The starting design is a 94-residue, four-helix minibinder directed at a plasmid mobilization protein from Frankiaceae, possibly a single domain of it.

Target sequence: MGRQGAVGHRQHQRPARHHRCNLRFDDDEYAEIAAAARAVDLTPAGFLAEAGLAVARNTRLPMESVEREEMRELVRLAELVRRVGTNVNQAVALYHTTGVAPPALLTVAEMTTRVMRQIDMLATQIGRRIQP

Starting design: SEAIREAIEALREQREVLEKMVEVLYELIRLGGRDPERARELLRELRELFREFERLHERIDYRGLWESFVEFQRRNYPDFEPDPEEEEAFLNPR

Co-folded model of the target and the binder:
């Protein structure tokens, strides 16, 4: 159940939330929180609740959460790369069969270029992490 | 970690192969069906690039990557079960 002592406080927040936490911040800390909340159109209390839930739902540690996101992206990227190879091979086979450039050739080239950019982003991000 | 590092290295090499494929694909597009001998040369080059691309897939431990993904998902969602169709597609590509 949550904390909250004996008083019959309505443990409400927006909406259906029954538990409260009393938090204290100095002026600089609160200014940072308020600015971050404003950037996503939330109140400071709403921002803190969502940030706390996001951390709790992802991992107990921020580093573990980042590793999980990177693994998800790596798996998705490996699948996309395989699919690009298949699409290129199919376009080549069609070109061989018909003797004319198939309409999909441009689409495949654009998709391939997009996947190259995703590889660049992910490999750079993870490469920084795994280098000593 | 070592499996992840090896996978990243293989993906970087595949990225270089994809760049060469894109160059050949755009040359085929510009050719527009003119000059059939040049088109055959370009298609042969694409086939060689595709063979190199496929060889690089063999360096990636797809089962290890998938198992790591499931493990990380379960840290956040202990009852997480992967979609059987997605798992099959990832582990046994067609």
């Amino acid at each position: 159940m949550g904390r909250q002592g004996a008083v019959g406080h309505r443990q409400h927040q927006r909406p259906a939330r029954h538990h409260r936490c009393n938090l204290r911040f100095d002026d600089d800390e609160y200014a940072e929180i308020a600015a971050a909340a404003r950037a996503v159109d939330l109140t400071p209390a709403g921002f803190l609740a969502e940030a706390g839930l996001a951390v709790a739902r992802n991992t107990r540690l921020p580093m573990e959460s980042v590793e999980r996101e990177e693994m998800r992206e790596l798996v998705r990227l490996a699948e996309l790369v395989r699919r690009v190879g298949t699409n290129v091979n199919q376009a080549v086979a069609l070109y061989h069969t018909t003797g004319v450039a198939p309409p999909a050739l441009l689409t495949v080239a654009e998709m391939t270029t997009r996947v190259m950019r995703q590889i660049d982003m992910l490999a750079t991000q993870i490469g920084r992490r795994i280098q000593p | 970690s070592e499996a992840i590092r090896e996978a990243i290295e293989a993906l970087r090499e595949q990225r270089e192969v994809l760049e060469k494929m894109v160059e050949v694909l755009y040359e085929l597009i510009r050719l527009g069906g003119r000059d059939p001998e040049r088109a055959r040369e370009l298609l042969r080059e694409l086939r060689e690039l595709f063979r190199e691309f496929e060889r690089l897939h063999e360096r990636i431990d797809y089962r290890g990557l998938w198992e790591s993904f499931v493990e990380f998902q379960r840290r956040n969602y202990p009852d997480f079960e992967p979609d059987p169709e997605e798992e099959e597609a990832f582990l046994n590509p067609r």

The binder sits on a largely helical surface. Its first helix lays hydrophobic side chains along the target from L105 to I130, and binder R15 forms a salt bridge with target D120. The second helix covers target V81 to H96, while the third helix and C-terminal end meet target E67 to R82. All structures and binding outcomes here are computed predictions, with no experimental support.

## Mutant 1: F69W

For F69W, predicted binding is lower than for the starting design. The third-helix phenylalanine packs on target R72 and V75, whereas tryptophan lies against R68 and M71. The larger ring may not fit the original site.

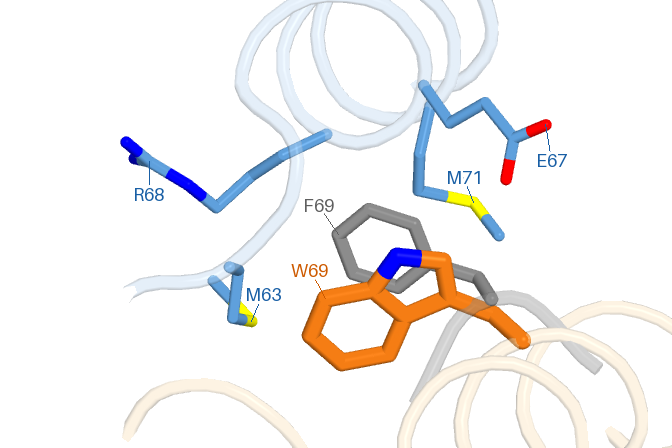
F69W near target E67, R68 and M71, with the old binder overlaid on the new pose; the old side chain is gray, the new one orange and the target blue. In every panel, a dashed line is a polar contact in that particular model; the text counts only contacts that most of the models share.

## Mutant 2: P93K

The predicted affinity of P93K comes out far behind the working design, still the starting sequence. The proline, in the C-terminal loop, rests on target R82, and the mutant has no reliable pose. Lost rigidity or a positive charge beside arginine could be responsible.

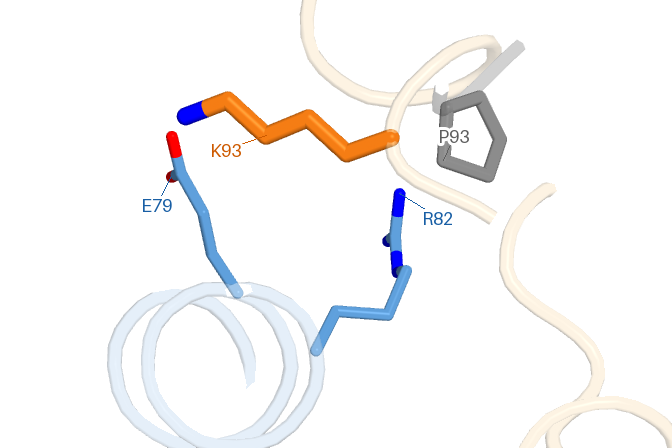
P93K overlaid on the earlier pose, with target E79 and R82.

## Mutant 3: L28Y

With L28Y, modelled binding deteriorates sharply. The first-helix leucine packs against target Y95, and tyrosine yields no trustworthy complex. A large, rigid ring may be hard to accommodate there.

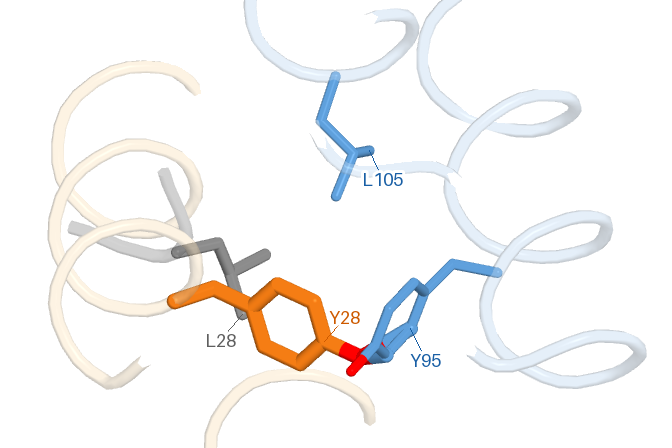
L28Y with target Y95 and L105.

## Mutant 4: F50Y and Y62F

Following F50Y and Y62F, predicted binding is essentially unaltered, and neither is kept. Second-helix position 50 still covers target G85 and N89, while third-helix position 62 moves from target A78 and R82 to V75 and A78. The pose shifts and binder F90 loses its backbone hydrogen bond to target R82, perhaps offset by new packing from binder F53 and P93.

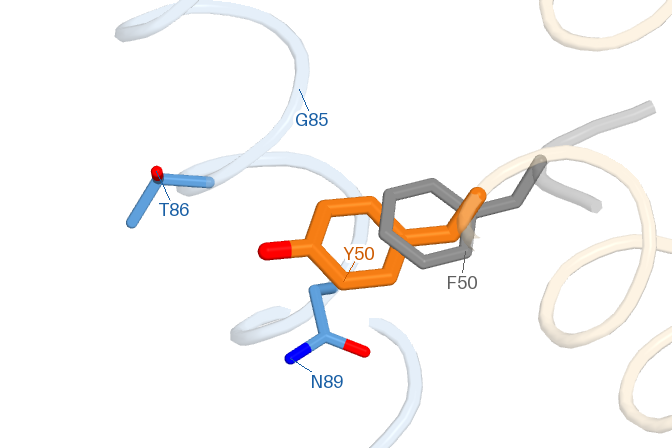
F50Y with target G85, T86 and N89.

## Mutant 5: I8T and L25Y

Together, I8T and L25Y appear to compromise predicted binding severely, leaving no dependable pose. Both sit in the first helix, I8 against target L74 and I126, and L25 against target L105 and A109. Threonine offers less hydrophobic surface and tyrosine adds rigid bulk, so either could be the cause.

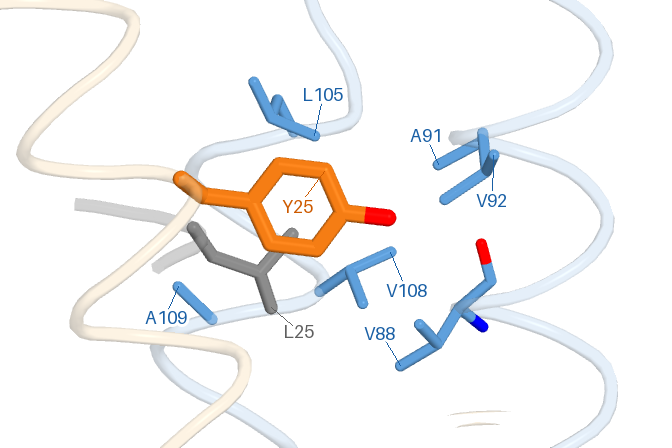
L25Y overlaid on the earlier pose, with target V88, L105, V108 and A109.

## Mutant 6: F72W

For F72W, computed binding is lower. The third-helix phenylalanine touches target E67, R68 and M71, but tryptophan keeps only E67. Its extra bulk may fit poorly here, although contacts alone do not establish the reason.

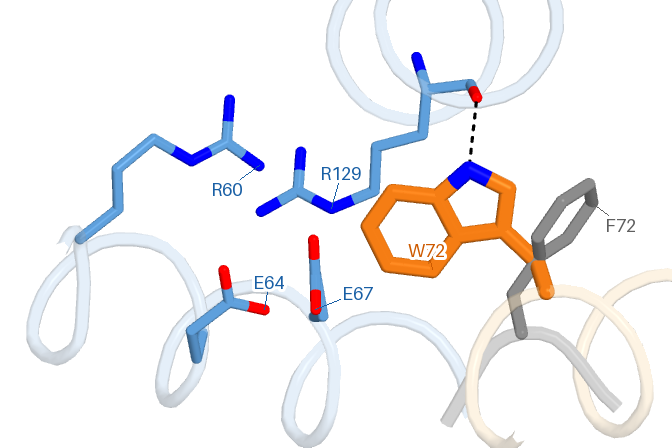
F72W with target E64 and E67, the old binder overlaid on the new pose.

## Mutant 7: R15S and L65R

The expected affinity of the R15S and L65R mutant falls far behind, with no credible placement on the target. Serine is too short to reproduce the packing of R15 on target M116 and I119 and has no charge to pair with D120. Arginine replaces a third-helix leucine that touches target L74. The two effects cannot be separated.

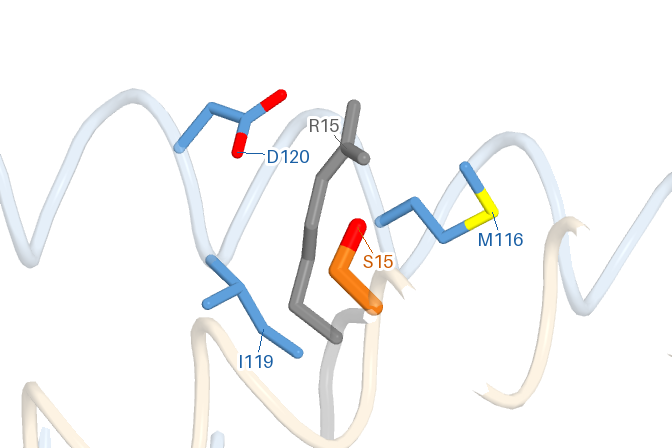
R15S overlaid on the earlier pose, with target M116, I119 and D120.

## Mutant 8: L25M

With L25M, modelled binding improves, and this mutant becomes the working design. Methionine keeps leucine's contacts with target L105 and A109 and also reaches V88 and V108. Its flexible, unbranched chain probably fills this hydrophobic patch more fully. Nearby, binder L28 gains contact with target L105, binder A39 with target Y95, and binder L46 with target V88.

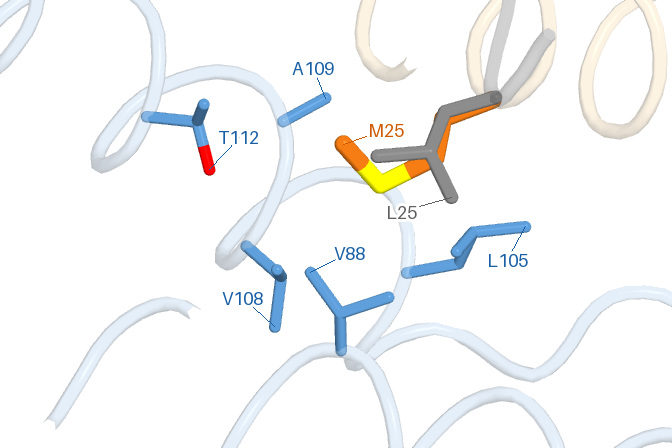
L25M with target V88, L105, V108 and A109.

## Mutant 9: I29V

Following I29V, predicted binding is reduced relative to the new working design. Both side chains pack on target L105 and L106 from the first helix, though the shorter valine may cover them less well. Farther away, binder H57 loses contact with target V81.

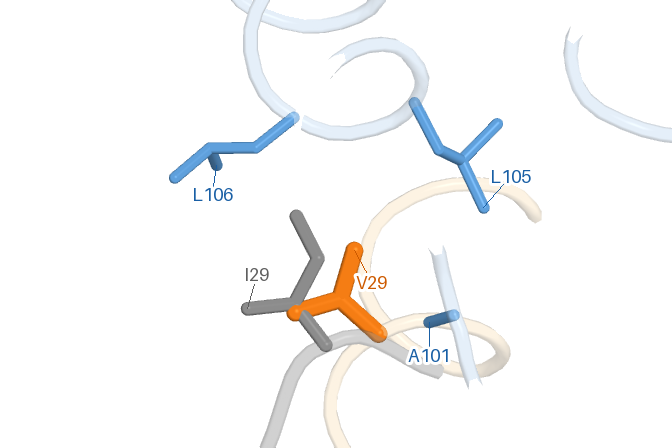
I29V with target L105 and L106.

## Mutant 10: L28I and A39G

The pair L28I and A39G appears to weaken computed binding greatly, and no reliable pose emerges. Binder L28 and second-helix A39 both touch target Y95, and L28 also meets target L105. Isoleucine changes the branching, while glycine removes a methyl group and can destabilize a helix. Either might disrupt this patch.

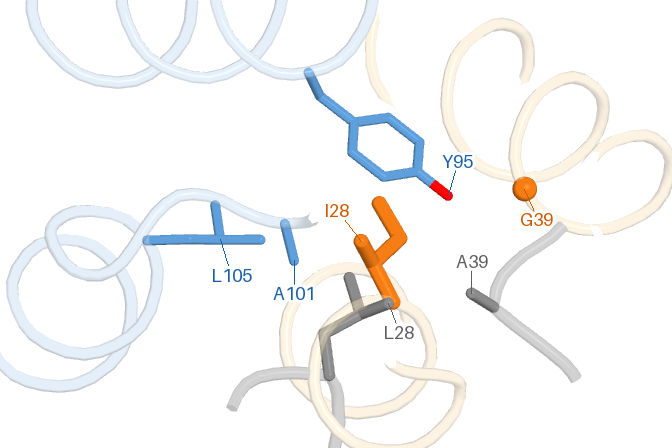
L28I and A39G with target Y95 and L105.

## Mutant 11: R5M and P93E

For R5M with P93E, predicted binding is lower. Near the start of the first helix, position 5 trades target P132 for I130. Glutamate at 93 makes no lasting contact, whereas proline packs on target R82. Neither charge has helped there, suggesting that proline's shape matters, though R5M may contribute.

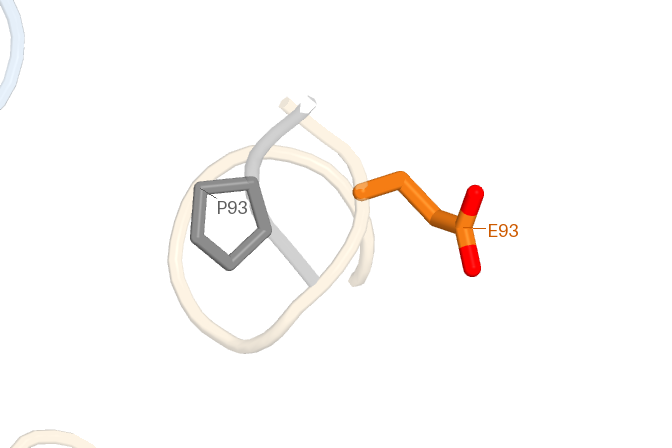
P93E, with the old binder overlaid on the new pose and no target residue close enough to draw.

## Mutant 12: L65D

The modelled affinity of L65D comes out about even, and the mutation is not kept. In the working design, leucine only grazes target M71, L74 and A78, and aspartate grazes just M71. The pose shifts and binder H57 and F69 lose some packing, but position 65 itself seems to contribute little.

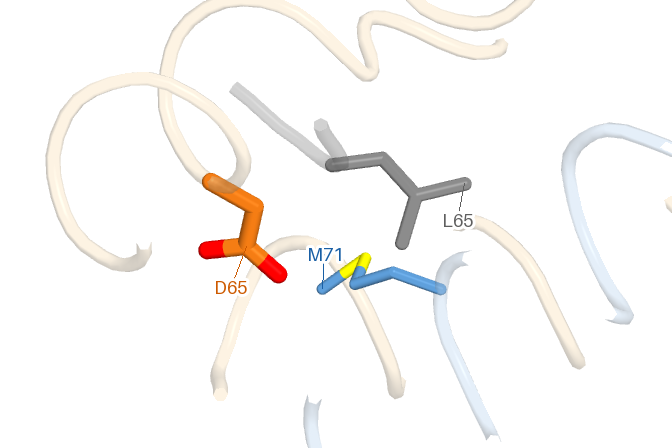
L65D with target M71, the old binder overlaid on the new pose.

## Mutant 13: L43T and F69Q

With L43T and F69Q, predicted binding deteriorates. Second-helix L43 packs on target V92, Y95 and H96, while threonine keeps only H96. F69 covers target M71, R72 and V75, while glutamine keeps only M71. Both polar replacements give up hydrophobic packing, and either could account for the decline.

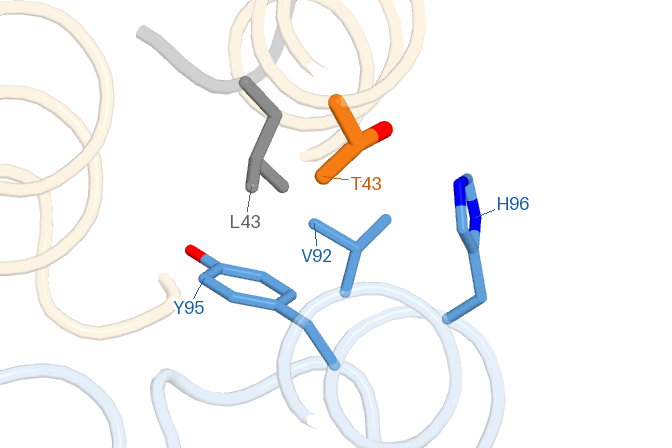
L43T with target V92, Y95 and H96.

## Mutant 14: L46W

Following L46W, computed binding is reduced. The second-helix tryptophan retains leucine's contacts with target V88 and V92 and adds N89. However, binder M25 loses target V108, binder L28 loses target L105, and binder L43 loses target V92. The ring probably displaces its neighbours.

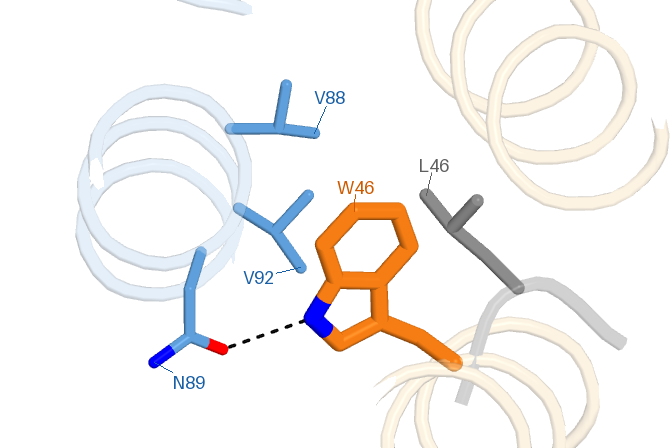
L46W with target V88, N89 and V92.

## Mutant 15: Q73D

Q73D appears neutral for predicted binding and is not kept. The third-helix glutamine hydrogen-bonds to the backbone of target R68, whereas aspartate forms a salt bridge with its side chain. One polar interaction seems to stand in for the other.

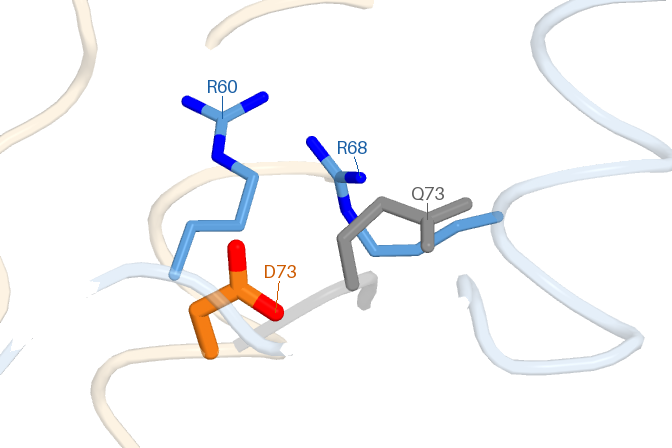
Q73D with target R60 and R68, the old binder overlaid on the new pose.

## Mutant 16: F53H

For F53H, predicted binding is higher, and the mutation joins L25M in the working design. Histidine preserves the second helix's packing on target V81 and G85 and adds a hydrogen bond to the V81 backbone. That bond, which phenylalanine cannot make, plausibly explains the gain. Binder Q14 and P93 also gain packing, while R15 and L46 lose some.

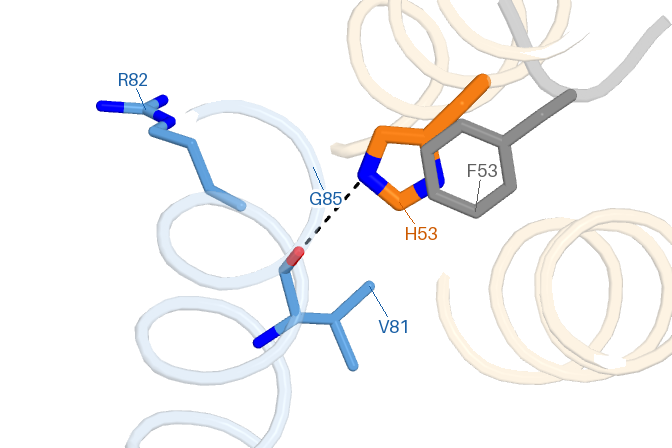
F53H with target V81, R82 and G85.

## Mutant 17: Y26V

The expected affinity of Y26V comes out behind the updated working design. The first-helix tyrosine covers target L106 and A109, which valine seems too short to reach consistently. Binder R12 also loses its hydrogen bond to the backbone of target A123.

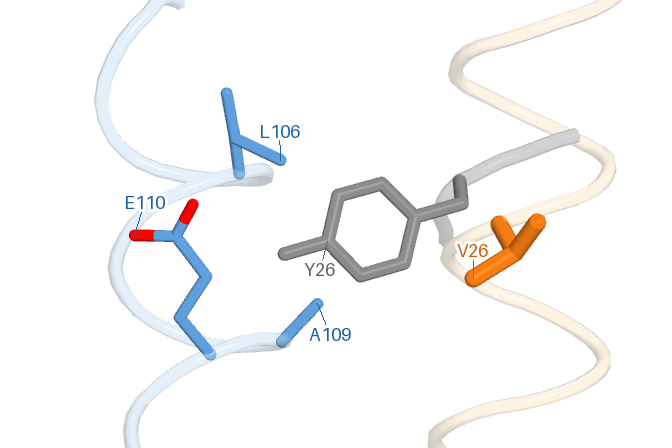
Y26V with target L106, A109 and E110.

## Mutant 18: F72I and F80E

With F72I and F80E, modelled binding improves, and both enter the working design. F72 here touches target E64, E67 and M71, while isoleucine keeps only E67. Loop residue 80, previously without a stable contact, now forms a salt bridge with target R68, and binder R75 gains one with target E67. These charge pairs may outweigh the lost packing, but neither mutation can be credited alone.

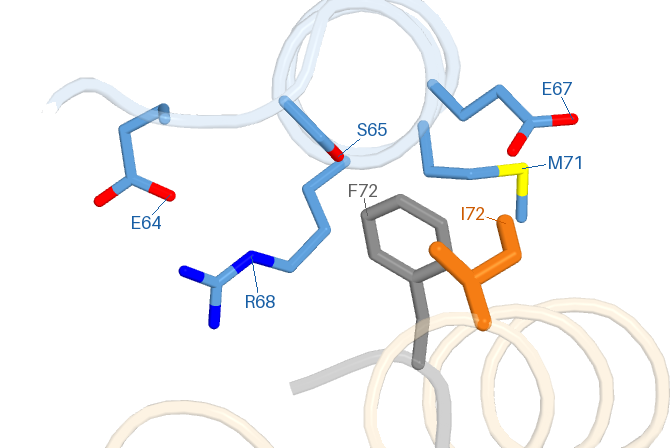
F72I with target E64, E67, R68 and M71.

## Mutant 19: R47Q

Following R47Q, predicted binding is about the same, and the mutation is not kept. The second-helix arginine merely brushes target N89, while glutamine packs on target V92. The added contact seems to matter little.

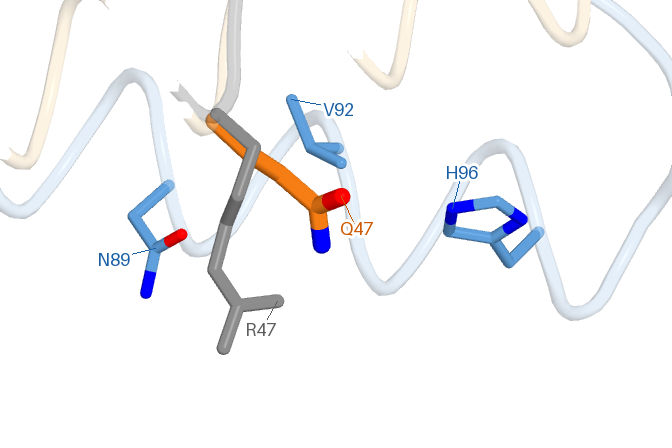
R47Q with target N89, V92 and H96.

## Final design and target preferences

The best design is mutant 18, carrying L25M, F53H, F72I and F80E. Its interface is modelled with confidence, and its predicted binding is far better than that of the starting design.

Final design: SEAIREAIEALREQREVLEKMVEVMYELIRLGGRDPERARELLRELRELFREHERLHERIDYRGLWESFVEIQRRNYPDEEPDPEEEEAFLNPR

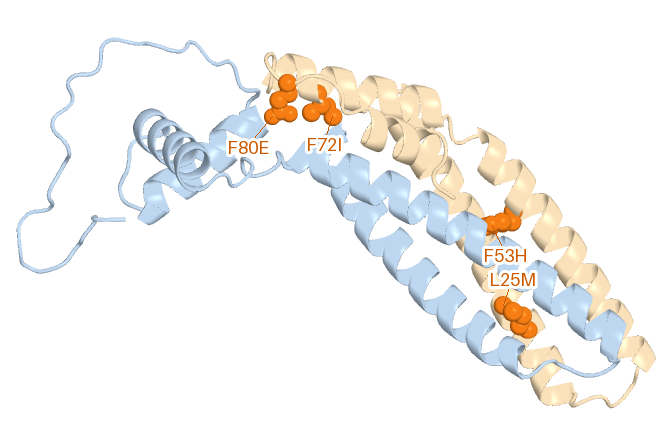
The final complex, with the target pale blue, the binder pale orange and side chains that differ from the start as orange spheres.

The predictions favor closely fitted hydrophobic side chains against target V88, V92, Y95 and L105 to A109. The preferred binder residues are flexible methionine at 25, a large ring at 26, isoleucine at 29 and leucine at 28 and 46. Leucine at 43 also belongs to this patch, though its only replacement comes paired with another mutation. Elsewhere, the models favor phenylalanine at 69 and proline at 93.

Polar groups are favored where they have a partner: histidine at 53 against the backbone of target V81 and, with less direct evidence, arginine at 15 against target D120. Glutamate at 80, together with isoleucine at 72, accompanies charge pairing with target E67 and R68. Binder positions 47, 65 and 73 each tolerate a polar substitution without predicted gain. The predictions argue against larger rings at 28, 46, 69 and 72, shorter side chains at 26 and 29, and a charged replacement for proline at 93.